A histidine at the end of a helix stands out in this site, surrounded in the starting model by light-chain tyrosines. It belongs to the target, an HTH arsR-type domain-containing protein from Actinomycetes. The binder is an antibody Fv, with its heavy chain (HC) and light chain (LC) each numbered sequentially. All structures and binding outcomes here come from computation, and none has been measured.

Target sequence: MQFQSPEEYKVEVFRALGDPIRLDIMSRMIHSEEVACTDLERILPVSKSTISYHIKVLSGAGLVHVRKEGRNYFYRARRDIIDEHLPGLQDLIDAPR

Starting design: VH: EVQLVQSGAEVKKPGESLKISCKGSGYDFTDYYTHWVRQAPGQRLEWMGSIFTGTGKTAYNQKFKDRFVFSLDTSVSTAYLQISSLKAEDTAVYYCARLLSLSKSYWGQGTTVTVSS VL: DIQMTQSPSSVSASVGDRVTITCSASQGIGRYVNWYQQKPGKAPKLLIYHANYLKSGVPSRFSGSGSGTDFTLTISSLQPEDFATYYCQYYKYYRWTFGGGTKLEIK

This is the structural model for those sequences.
């Protein structure tokens, strides 16, 4: 999904990140180069269908790229787009603990 | 199947240069990080740095910012490590590697470099 | 930059022993730690990812634990084929940090 203005994009990003599960998913995608759906299923306390729903929300906001390889799904953060419109956001989400 | 195939062993003299290749196959070579790791005989693994195959952007371990250069030839899906002004201490096995997803680690077979008079 | 301090640097143990190897990070790194096994002349092999998840095909005698700054790899009952050097690794998408390694020798 493509947004018409930088302001419109920022609003959609904040809406998409306004969920603790989506923030957790996003932090893992920002930290790692790519994340397999099967790895998220093992490490997150939610169902595969719930993961799929959250990925659709993140992808719709332009935060995530989805790659399909056979029956397997792989997700990565759209780093270039995030850094362009929301500089500093990636470091905020993936802050050391 | 993902594979990283490295060029063969090198025997060199101090002051010479060499260029190690790492050919990736079984994946879209572009838009992934390729990492370089050194291991001197009997020593620990040392991360040397990485290159993003989509743009050629590099990150170097501070220790390896001199004499070591990463490069790419995307037309043949190959990453390169160039070492100039070779020293005896550069004698090591050099690996290329990828960490795709949390659980998918891929390593080349290693390239043994010997630098001696 | 993050440092990983791995200990011990070597262990001499008998078949059947329980062996514990530790890594400490210089600051909190969540659970972004992998463990590798390396046999002489071979590239490292992933054993444990994301601090405590076993890679497919790795024997269940291997386990990992930890979060934040302190991490452990445990071999519950040492086997002859476990003679190797073990490394912890902190990772980010563009850079890695290895621990100093632990050489495990079978008595």
């Amino acid at each position: 999904m493509q947004f018409q203005s930088p302001e419109e994009y920022k609003v959609e990003v904040f809406r998409a990140l306004g969920d603790p599960i989506r923030l957790d998913i996003m932090s893992r995608m920002i930290h790692s180069e790519e994340v397999a759906c099967t790895d998220l299923e093992r490490i997150l306390p939610v169902s595969k269908s719930t993961i799929s729903y959250h990925i659709k929300v993140l992808s719709g906001a332009g935060l995530v790229h989805v790659r399909k390889e056979g029956r397997n799904y792989f997700y990565r953060a759209r780093r270039d787009i995030i850094d362009e419109h929301l500089p500093g956001l990636q470091d905020l989400i993936d802050a050391p603990r | 199947e993902v594979q990283l195939v490295q060029s063969g062993a090198e025997v060199k003299k101090p002051g010479e240069s060499l260029k190690i290749s790492c050919k990736g196959s079984g994946y879209d070579f572009t838009d992934y990080y390729t990492h370089w790791v050194r291991q001197a005989p009997g020593q620990r693994l040392e991360w040397m740095g990485s290159i993003f195959t989509g743009t050629g952007k590099t990150a170097y371990n501070q220790k390896f910012k001199d004499r070591f250069v990463f490069s790419l030839d995307t037309s043949v899906s190959t990453a390169y490590l160039q070492i100039s002004s070779l020293k005896a201490e550069d004698t090591a096995v050099y690996y290329c590697a990828r960490l795709l997803s949390l659980s998918k680690s891929y390593w080349g077979q290693g390239t043994t470099v010997t630098v001696s008079s | 930059d993050i440092q990983m301090t791995q200990s011990p640097s070597s262990v001499s143990a008998s078949v059947g022993d329980r062996v514990t190897i530790t890594c400490s990070a210089s600051q909190g790194i969540g659970r972004y730690v992998n463990w590798y096994q390396q046999k002489p002349g071979k590239a490292p092999k992933l054993l444990i990812y994301h601090a405590n998840y076993l890679k497919s095909g790795v024997p269940s005698r291997f386990s990992g634990s930890g979060s934040g700054t302190d991490f452990t790899l445990t071999i519950s009952s040492l086997q002859p084929e476990d003679f190797a050097t073990y490394y912890c690794q902190y990772y980010k998408y563009y850079r890695w940090t290895f621990g100093g390694g632990t050489k495990l020798e079978i008595k």

The LC covers that histidine, target His31, and reaches Arg28, Arg42 and Arg97. The HC meets the target's Glu33, Glu34, Asp39, Arg67 and Arg76. The starting design is the first lead.

## Trial 1: HC 101 and LC 50

Basically, HC S101N/LC H50Y pushes predicted binding sharply downward. In the lead, HC Ser101 (CDR-H3) hydrogen-bonds to target Asp39 and the backbone at Glu34 and Ala36, while LC His50 (CDR-L2) hydrogen-bonds to target Arg28 and rests against Ile43. The variant has no reliable pose. Both replacements are larger and may crowd these contacts, but their effects cannot be separated.

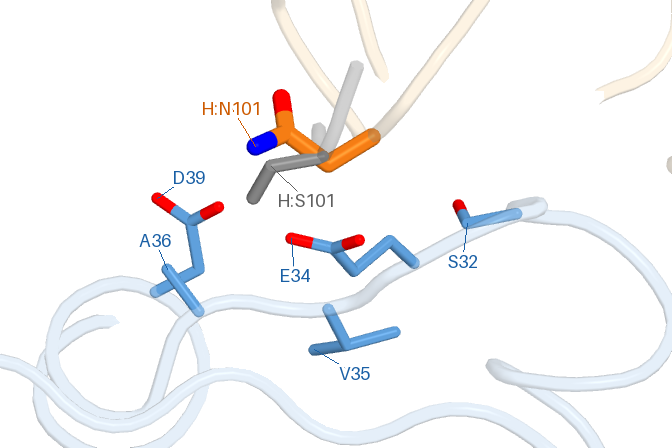
HC S101N near target Glu34, Ala36 and Asp39, with the old side chain gray, the new one orange and target residues blue. Here and below, any dashes link polar atoms that lie close in one sampled model; some don't hold up in repeat predictions, and the text doesn't count them.

## Trial 2: HC 99 and LC 49

Predicted annotation for HC L99I/LC Y49R: strongly affinity-reducing. HC Leu99 (CDR-H3) only grazes target Glu33, whereas the framework residue LC Tyr49 hydrogen-bonds to target Arg42. No dependable complex emerges. An arginine facing Arg42 could be repelled, though the isoleucine might also disturb its loop.

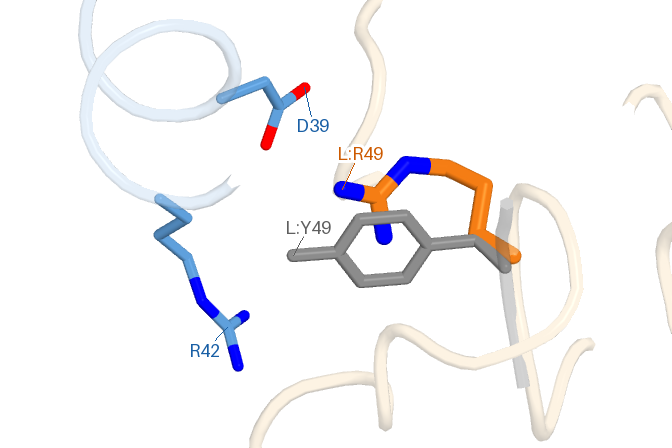
LC Y49R, laid onto the earlier pose, near target Asp39 and Arg42.

## Trial 3: LC 32 and 49

Probably, LC Y32W/Y49Q leaves the binder holding the target far less tightly, as modelled. LC Tyr32 (CDR-L1) lies against target His31, and tryptophan may be too broad there. Glutamine at LC 49 may fall short of the tyrosine's partner, target Arg42. With the placement uncertain, either could be responsible.

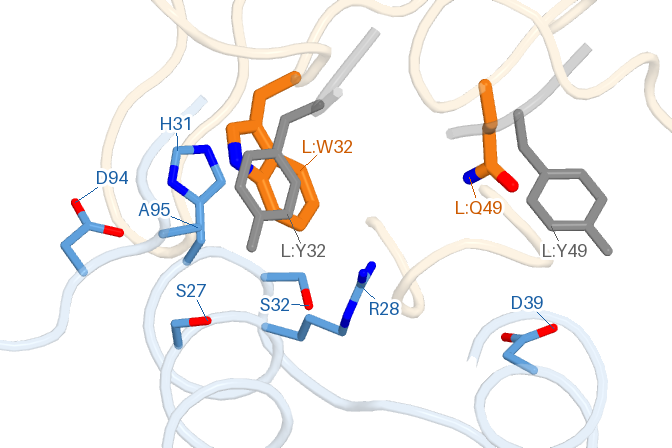
LC Y32W/Y49Q with target Arg28, His31 and Asp39.

## Trial 4: LC 90

The LC Y90E variant is predicted to lose much of its affinity. LC Tyr90 (CDR-L3) is another ring against target His31, and with glutamate the model finds no convincing pose. Putting a charge in place of an aromatic ring plausibly unsettles this cluster or the loop supporting it.

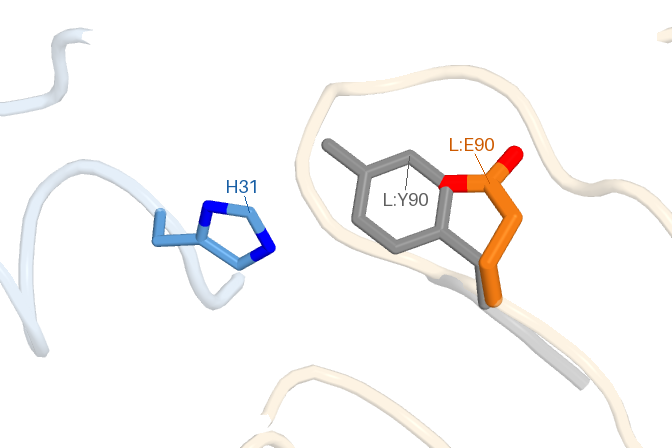
LC Y90E, laid onto the earlier pose, beside target His31.

## Trial 5: LC 30

For this binder, LC G30R helps predicted binding. LC Gly30 (CDR-L1) makes no lasting target contact. The arginine hydrogen-bonds to target Ser27 and lies along Arg97, and HC Leu102 gains contact with target Ile43. Filling this space appears to outweigh the like charge of Arg97. This variant becomes the current lead.

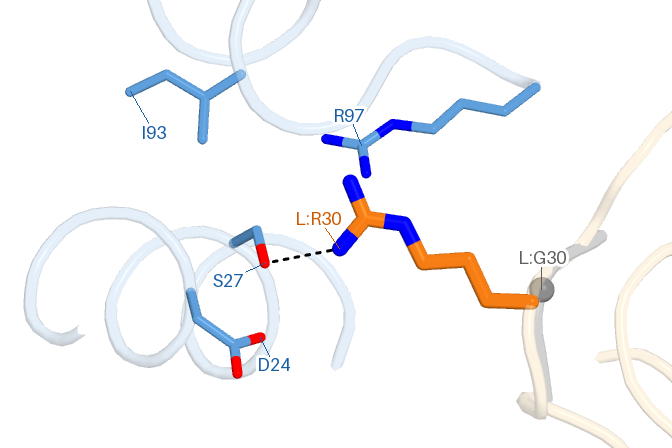
LC G30R among target Asp24, Ser27, Ile93 and Arg97.

## Trial 6: LC 90

Basically, LC Y90W leaves predicted binding about where it is. Tryptophan only brushes target His31, which the tyrosine packs against, and HC Leu102 loses target Ile43. Given the glutamate result, an uncharged ring at LC 90 may matter more than close contact with the histidine. The current lead keeps tyrosine.

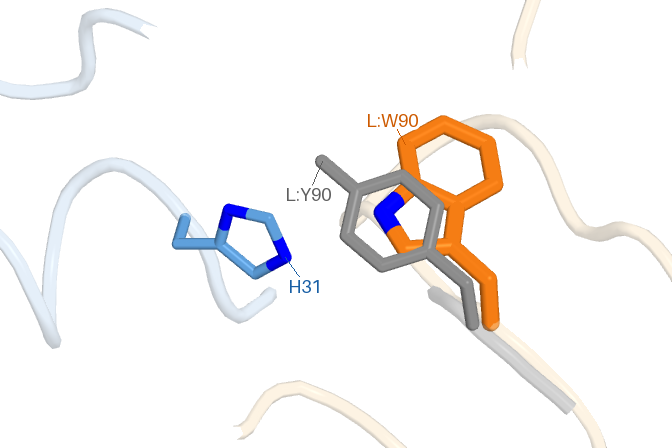
LC Y90W beside target His31.

## Trial 7: LC 92

Predicted annotation for LC K92T: affinity-reducing. In the current lead, LC Lys92 (CDR-L3) touches target His31 and forms a salt bridge with Asp94. Short, neutral threonine keeps only the histidine contact, which may explain the decline. LC Tyr93 also loses its packing on target His31, and HC Leu102 its packing on Ile43.

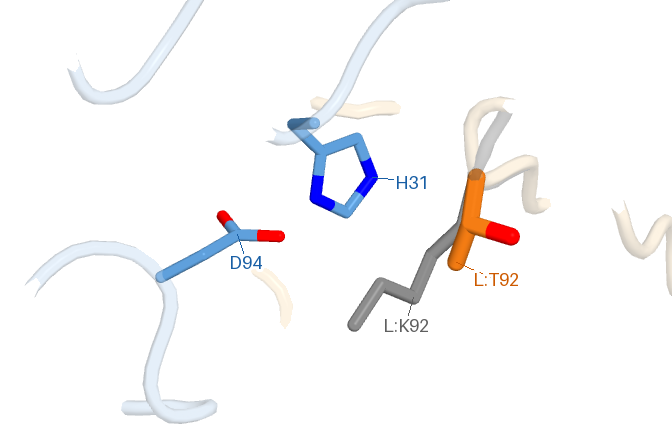
LC K92T with target His31 and Asp94.

## Trial 8: HC 32 and LC 93

Probably, HC Y32L/LC Y93W leaves the modelled binder gripping the target much more weakly. HC Tyr32 (CDR-H1) rests on target Glu33 and Arg76 and hydrogen-bonds to Arg67 and Arg76. LC Tyr93 (CDR-L3) pairs backbones with target His31 and lies across His31, Ser32, Glu33 and Arg79. Leucine has no hydroxyl and tryptophan may fit poorly, but no trustworthy pose is available to check either idea.

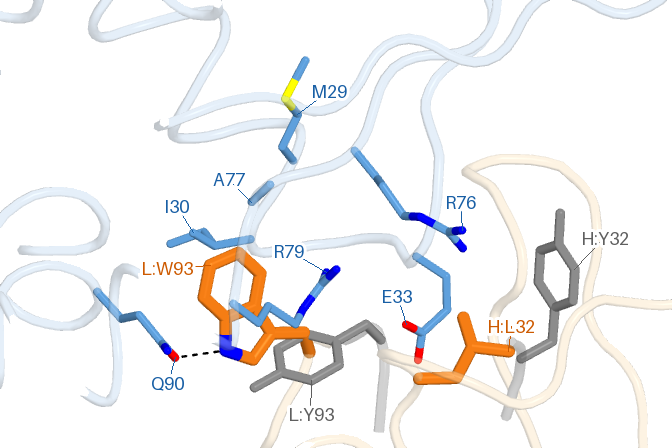
HC Y32L/LC Y93W near target Ile30, Glu33, Arg76 and Arg79.

## Trial 9: LC 32 and 93

The LC Y32W/Y93Q variant shows a large predicted loss of affinity. Both original tyrosines touch target His31, and the variant cannot be placed with confidence. Enlarging one ring while removing the other may spoil the fit around the histidine, although neither mutation is tested alone.

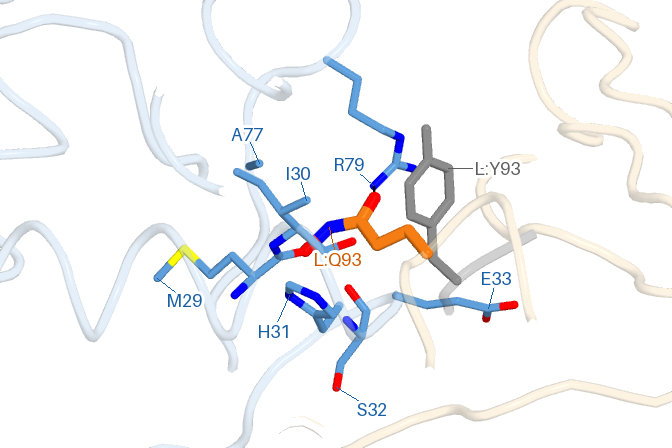
LC Y93Q near target His31, Ser32, Glu33 and Arg79.

## Trial 10: HC 33 and LC 32

For this binder, HC Y33N/LC Y32N severely hinders predicted binding. HC Tyr33 (CDR-H1) packs against target Glu33 and hydrogen-bonds to it through its own backbone, while LC Tyr32 covers target His31. The pose becomes unreliable. Small, polar asparagines probably cannot replace the flat surfaces of these rings, though the loss cannot be assigned to either.

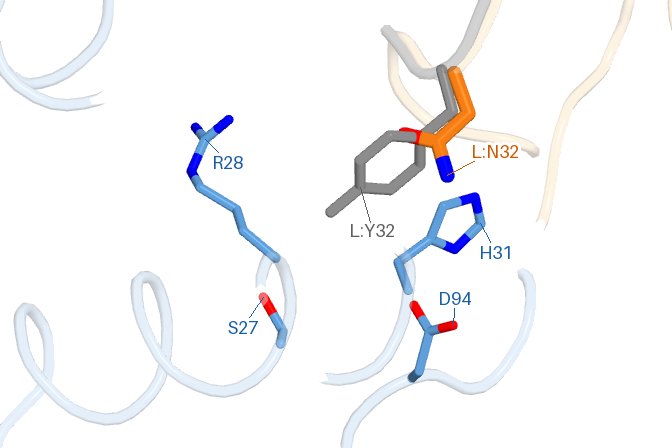
LC Y32N, laid onto the earlier pose, near target Arg28 and His31.

## Trial 11: LC 28 and 32

Basically, LC G28A/Y32T drives predicted binding steeply downward. LC Gly28 (CDR-L1) shares a backbone hydrogen bond with target Arg97, in a geometry that alanine might restrict. Threonine removes the ring beside target His31. No settled pose results. Every replacement of LC Tyr32 so far fares badly, but always alongside another mutation.

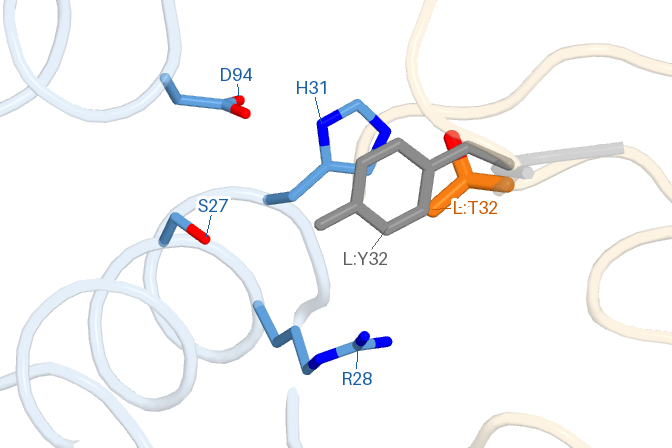
LC Y32T, laid onto the earlier pose, near target Ser27, His31 and Asp94.

## Trial 12: HC 100

Predicted annotation for HC L100K: strongly affinity-reducing. HC Leu100 (CDR-H3) packs against target Glu34 and pairs with its backbone. Lysine might seem a natural partner for glutamate, yet it yields no credible complex. The position may need nonpolar packing, and nearby target Arg67 could oppose a positive charge.

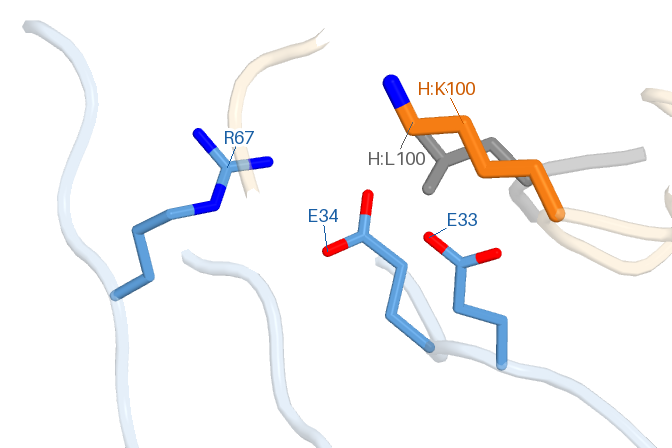
HC L100K near target Glu33, Glu34 and Arg67.

## Trial 13: HC 32 and LC 50

Probably, HC Y32S/LC H50E leaves the binder attached more tightly, according to the prediction. LC Glu50 forms a salt bridge with target Arg28, replacing the histidine's hydrogen bond and its contact with Ile43. HC Ser32 gives up the tyrosine's bonds to target Arg67 and Arg76 and only skims Glu33. New salt bridges join HC Asp31 to target Arg76 and HC Arg98 to target Glu33.

Hydrogen bonds are lost from HC Ser101 to target Ala36 and Asp39, and from LC Gly28 to target Arg97. The charge pairs may more than compensate, though neither mutation can be credited alone. Both enter the current lead.

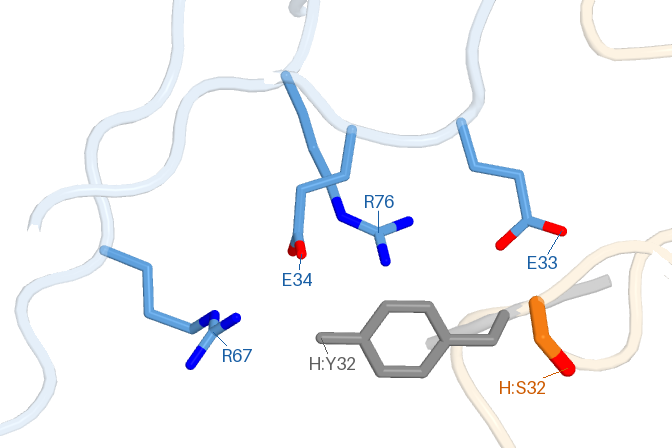
HC Y32S with target Glu33, Glu34, Arg67 and Arg76.

## Trial 14: HC 102

The HC L102R variant loses predicted affinity. Like the leucine, the arginine in CDR-H3 packs against target Asp39 and Ile43, and it adds a salt bridge to Asp39. However, it sits close to target Arg42, and HC Ser101 loses its hydrogen bond to the target's Glu34 backbone. Repulsion and a shifted loop may cost more than the bridge provides.

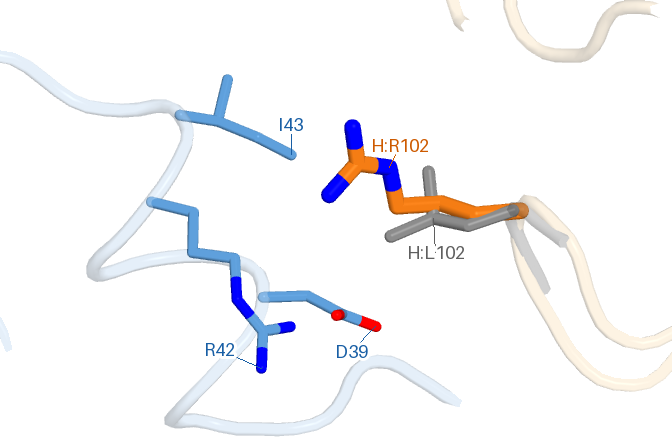
HC L102R among target Asp39, Arg42 and Ile43.

## Trial 15: HC 33

For this binder, HC Y33F hinders predicted binding. Phenylalanine keeps both the packing and the backbone hydrogen bond with target Glu33. Elsewhere, LC Lys92 gains contact with target His31, while HC Ser101 again loses its bond to the target's Glu34 backbone. These contacts do not clearly explain why the missing hydroxyl matters.

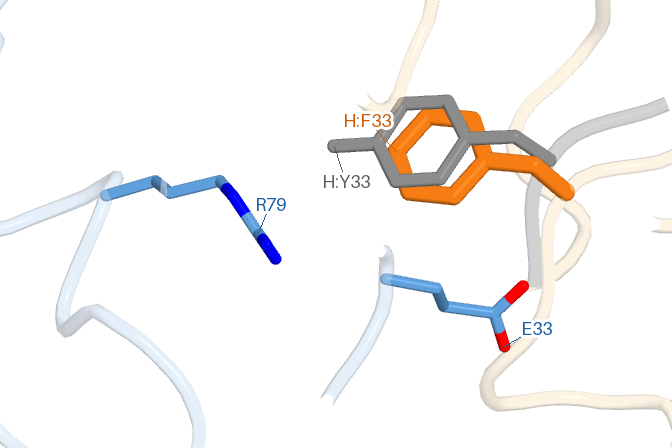
HC Y33F with target Glu33 and Arg79.

## Trial 16: HC 32 and LC 30

Basically, HC S32Y/LC R30F pushes predicted binding upward. The restored HC Tyr32 packs against target Glu33, Glu34 and Arg76 and hydrogen-bonds to Glu34 and Arg67. LC Phe30 gives up the arginine's hydrogen bonds to target Ser27 and the Ile93 and Ala95 backbone. It instead lies against target Arg28 and Arg97 and pairs backbones with Arg97. A neutral ring plausibly suits these positive neighbors.

The salt bridges of HC Asp31 and Arg98 disappear, while HC Leu102, HC Ser103 and LC Tyr53 gain contacts with target Val35, Asp39 and Arg42, respectively. The improvement belongs to the pair of mutations, and both are kept.

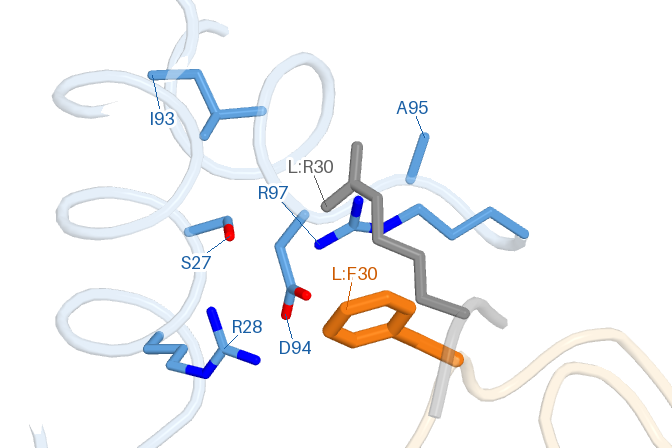
LC R30F near target Ser27, Arg28, Ile93 and Arg97.

## Final design

The trial 16 variant is the best overall, with a confidently modelled interface and far better predicted binding than the start. Its net changes are LC G30F/H50E.

Final sequence: VH: EVQLVQSGAEVKKPGESLKISCKGSGYDFTDYYTHWVRQAPGQRLEWMGSIFTGTGKTAYNQKFKDRFVFSLDTSVSTAYLQISSLKAEDTAVYYCARLLSLSKSYWGQGTTVTVSS VL: DIQMTQSPSSVSASVGDRVTITCSASQGIFRYVNWYQQKPGKAPKLLIYEANYLKSGVPSRFSGSGSGTDFTLTISSLQPEDFATYYCQYYKYYRWTFGGGTKLEIK

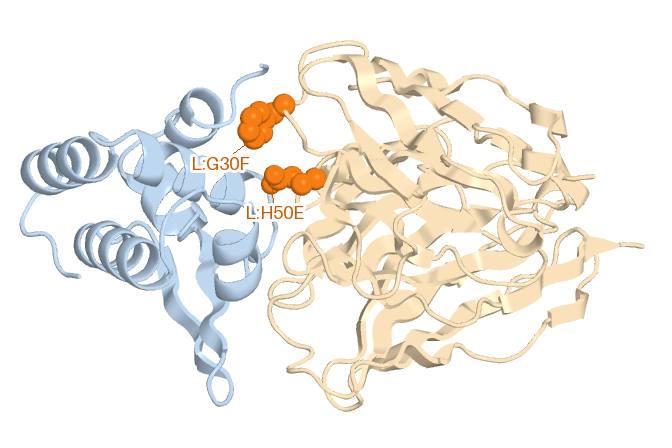
The whole final complex, with the target pale blue, the binder pale orange and side chains that differ from the start as orange spheres.

## What the target wants

The predictions favor aromatic cover around target His31, supplied by LC Tyr32, Tyr90, Tyr91 and Tyr93. LC 90 also accepts tryptophan, and LC 92 does better as lysine than threonine. Toward target Arg28 and Arg97, they favor a large side chain at LC 30 and glutamate at LC 50, although phenylalanine and glutamate each arrive with a second mutation. LC Tyr49 and Tyr53 remain against target Arg42.

Along target Glu33 to Asp39, the favored HC has tyrosines at 32 and 33, leucines at 100 and 102, and hydrogen-bonding serines at 101 and 103. HC 32 has some latitude, since serine also appears in an improved design.

The predictions argue against glutamate at LC 90, phenylalanine at HC 33 and, less conclusively, replacing LC Tyr32, Tyr49 or Tyr93. They also disfavor positive charges in place of the leucines at HC 100 and 102, where each acidic target partner has an arginine close by.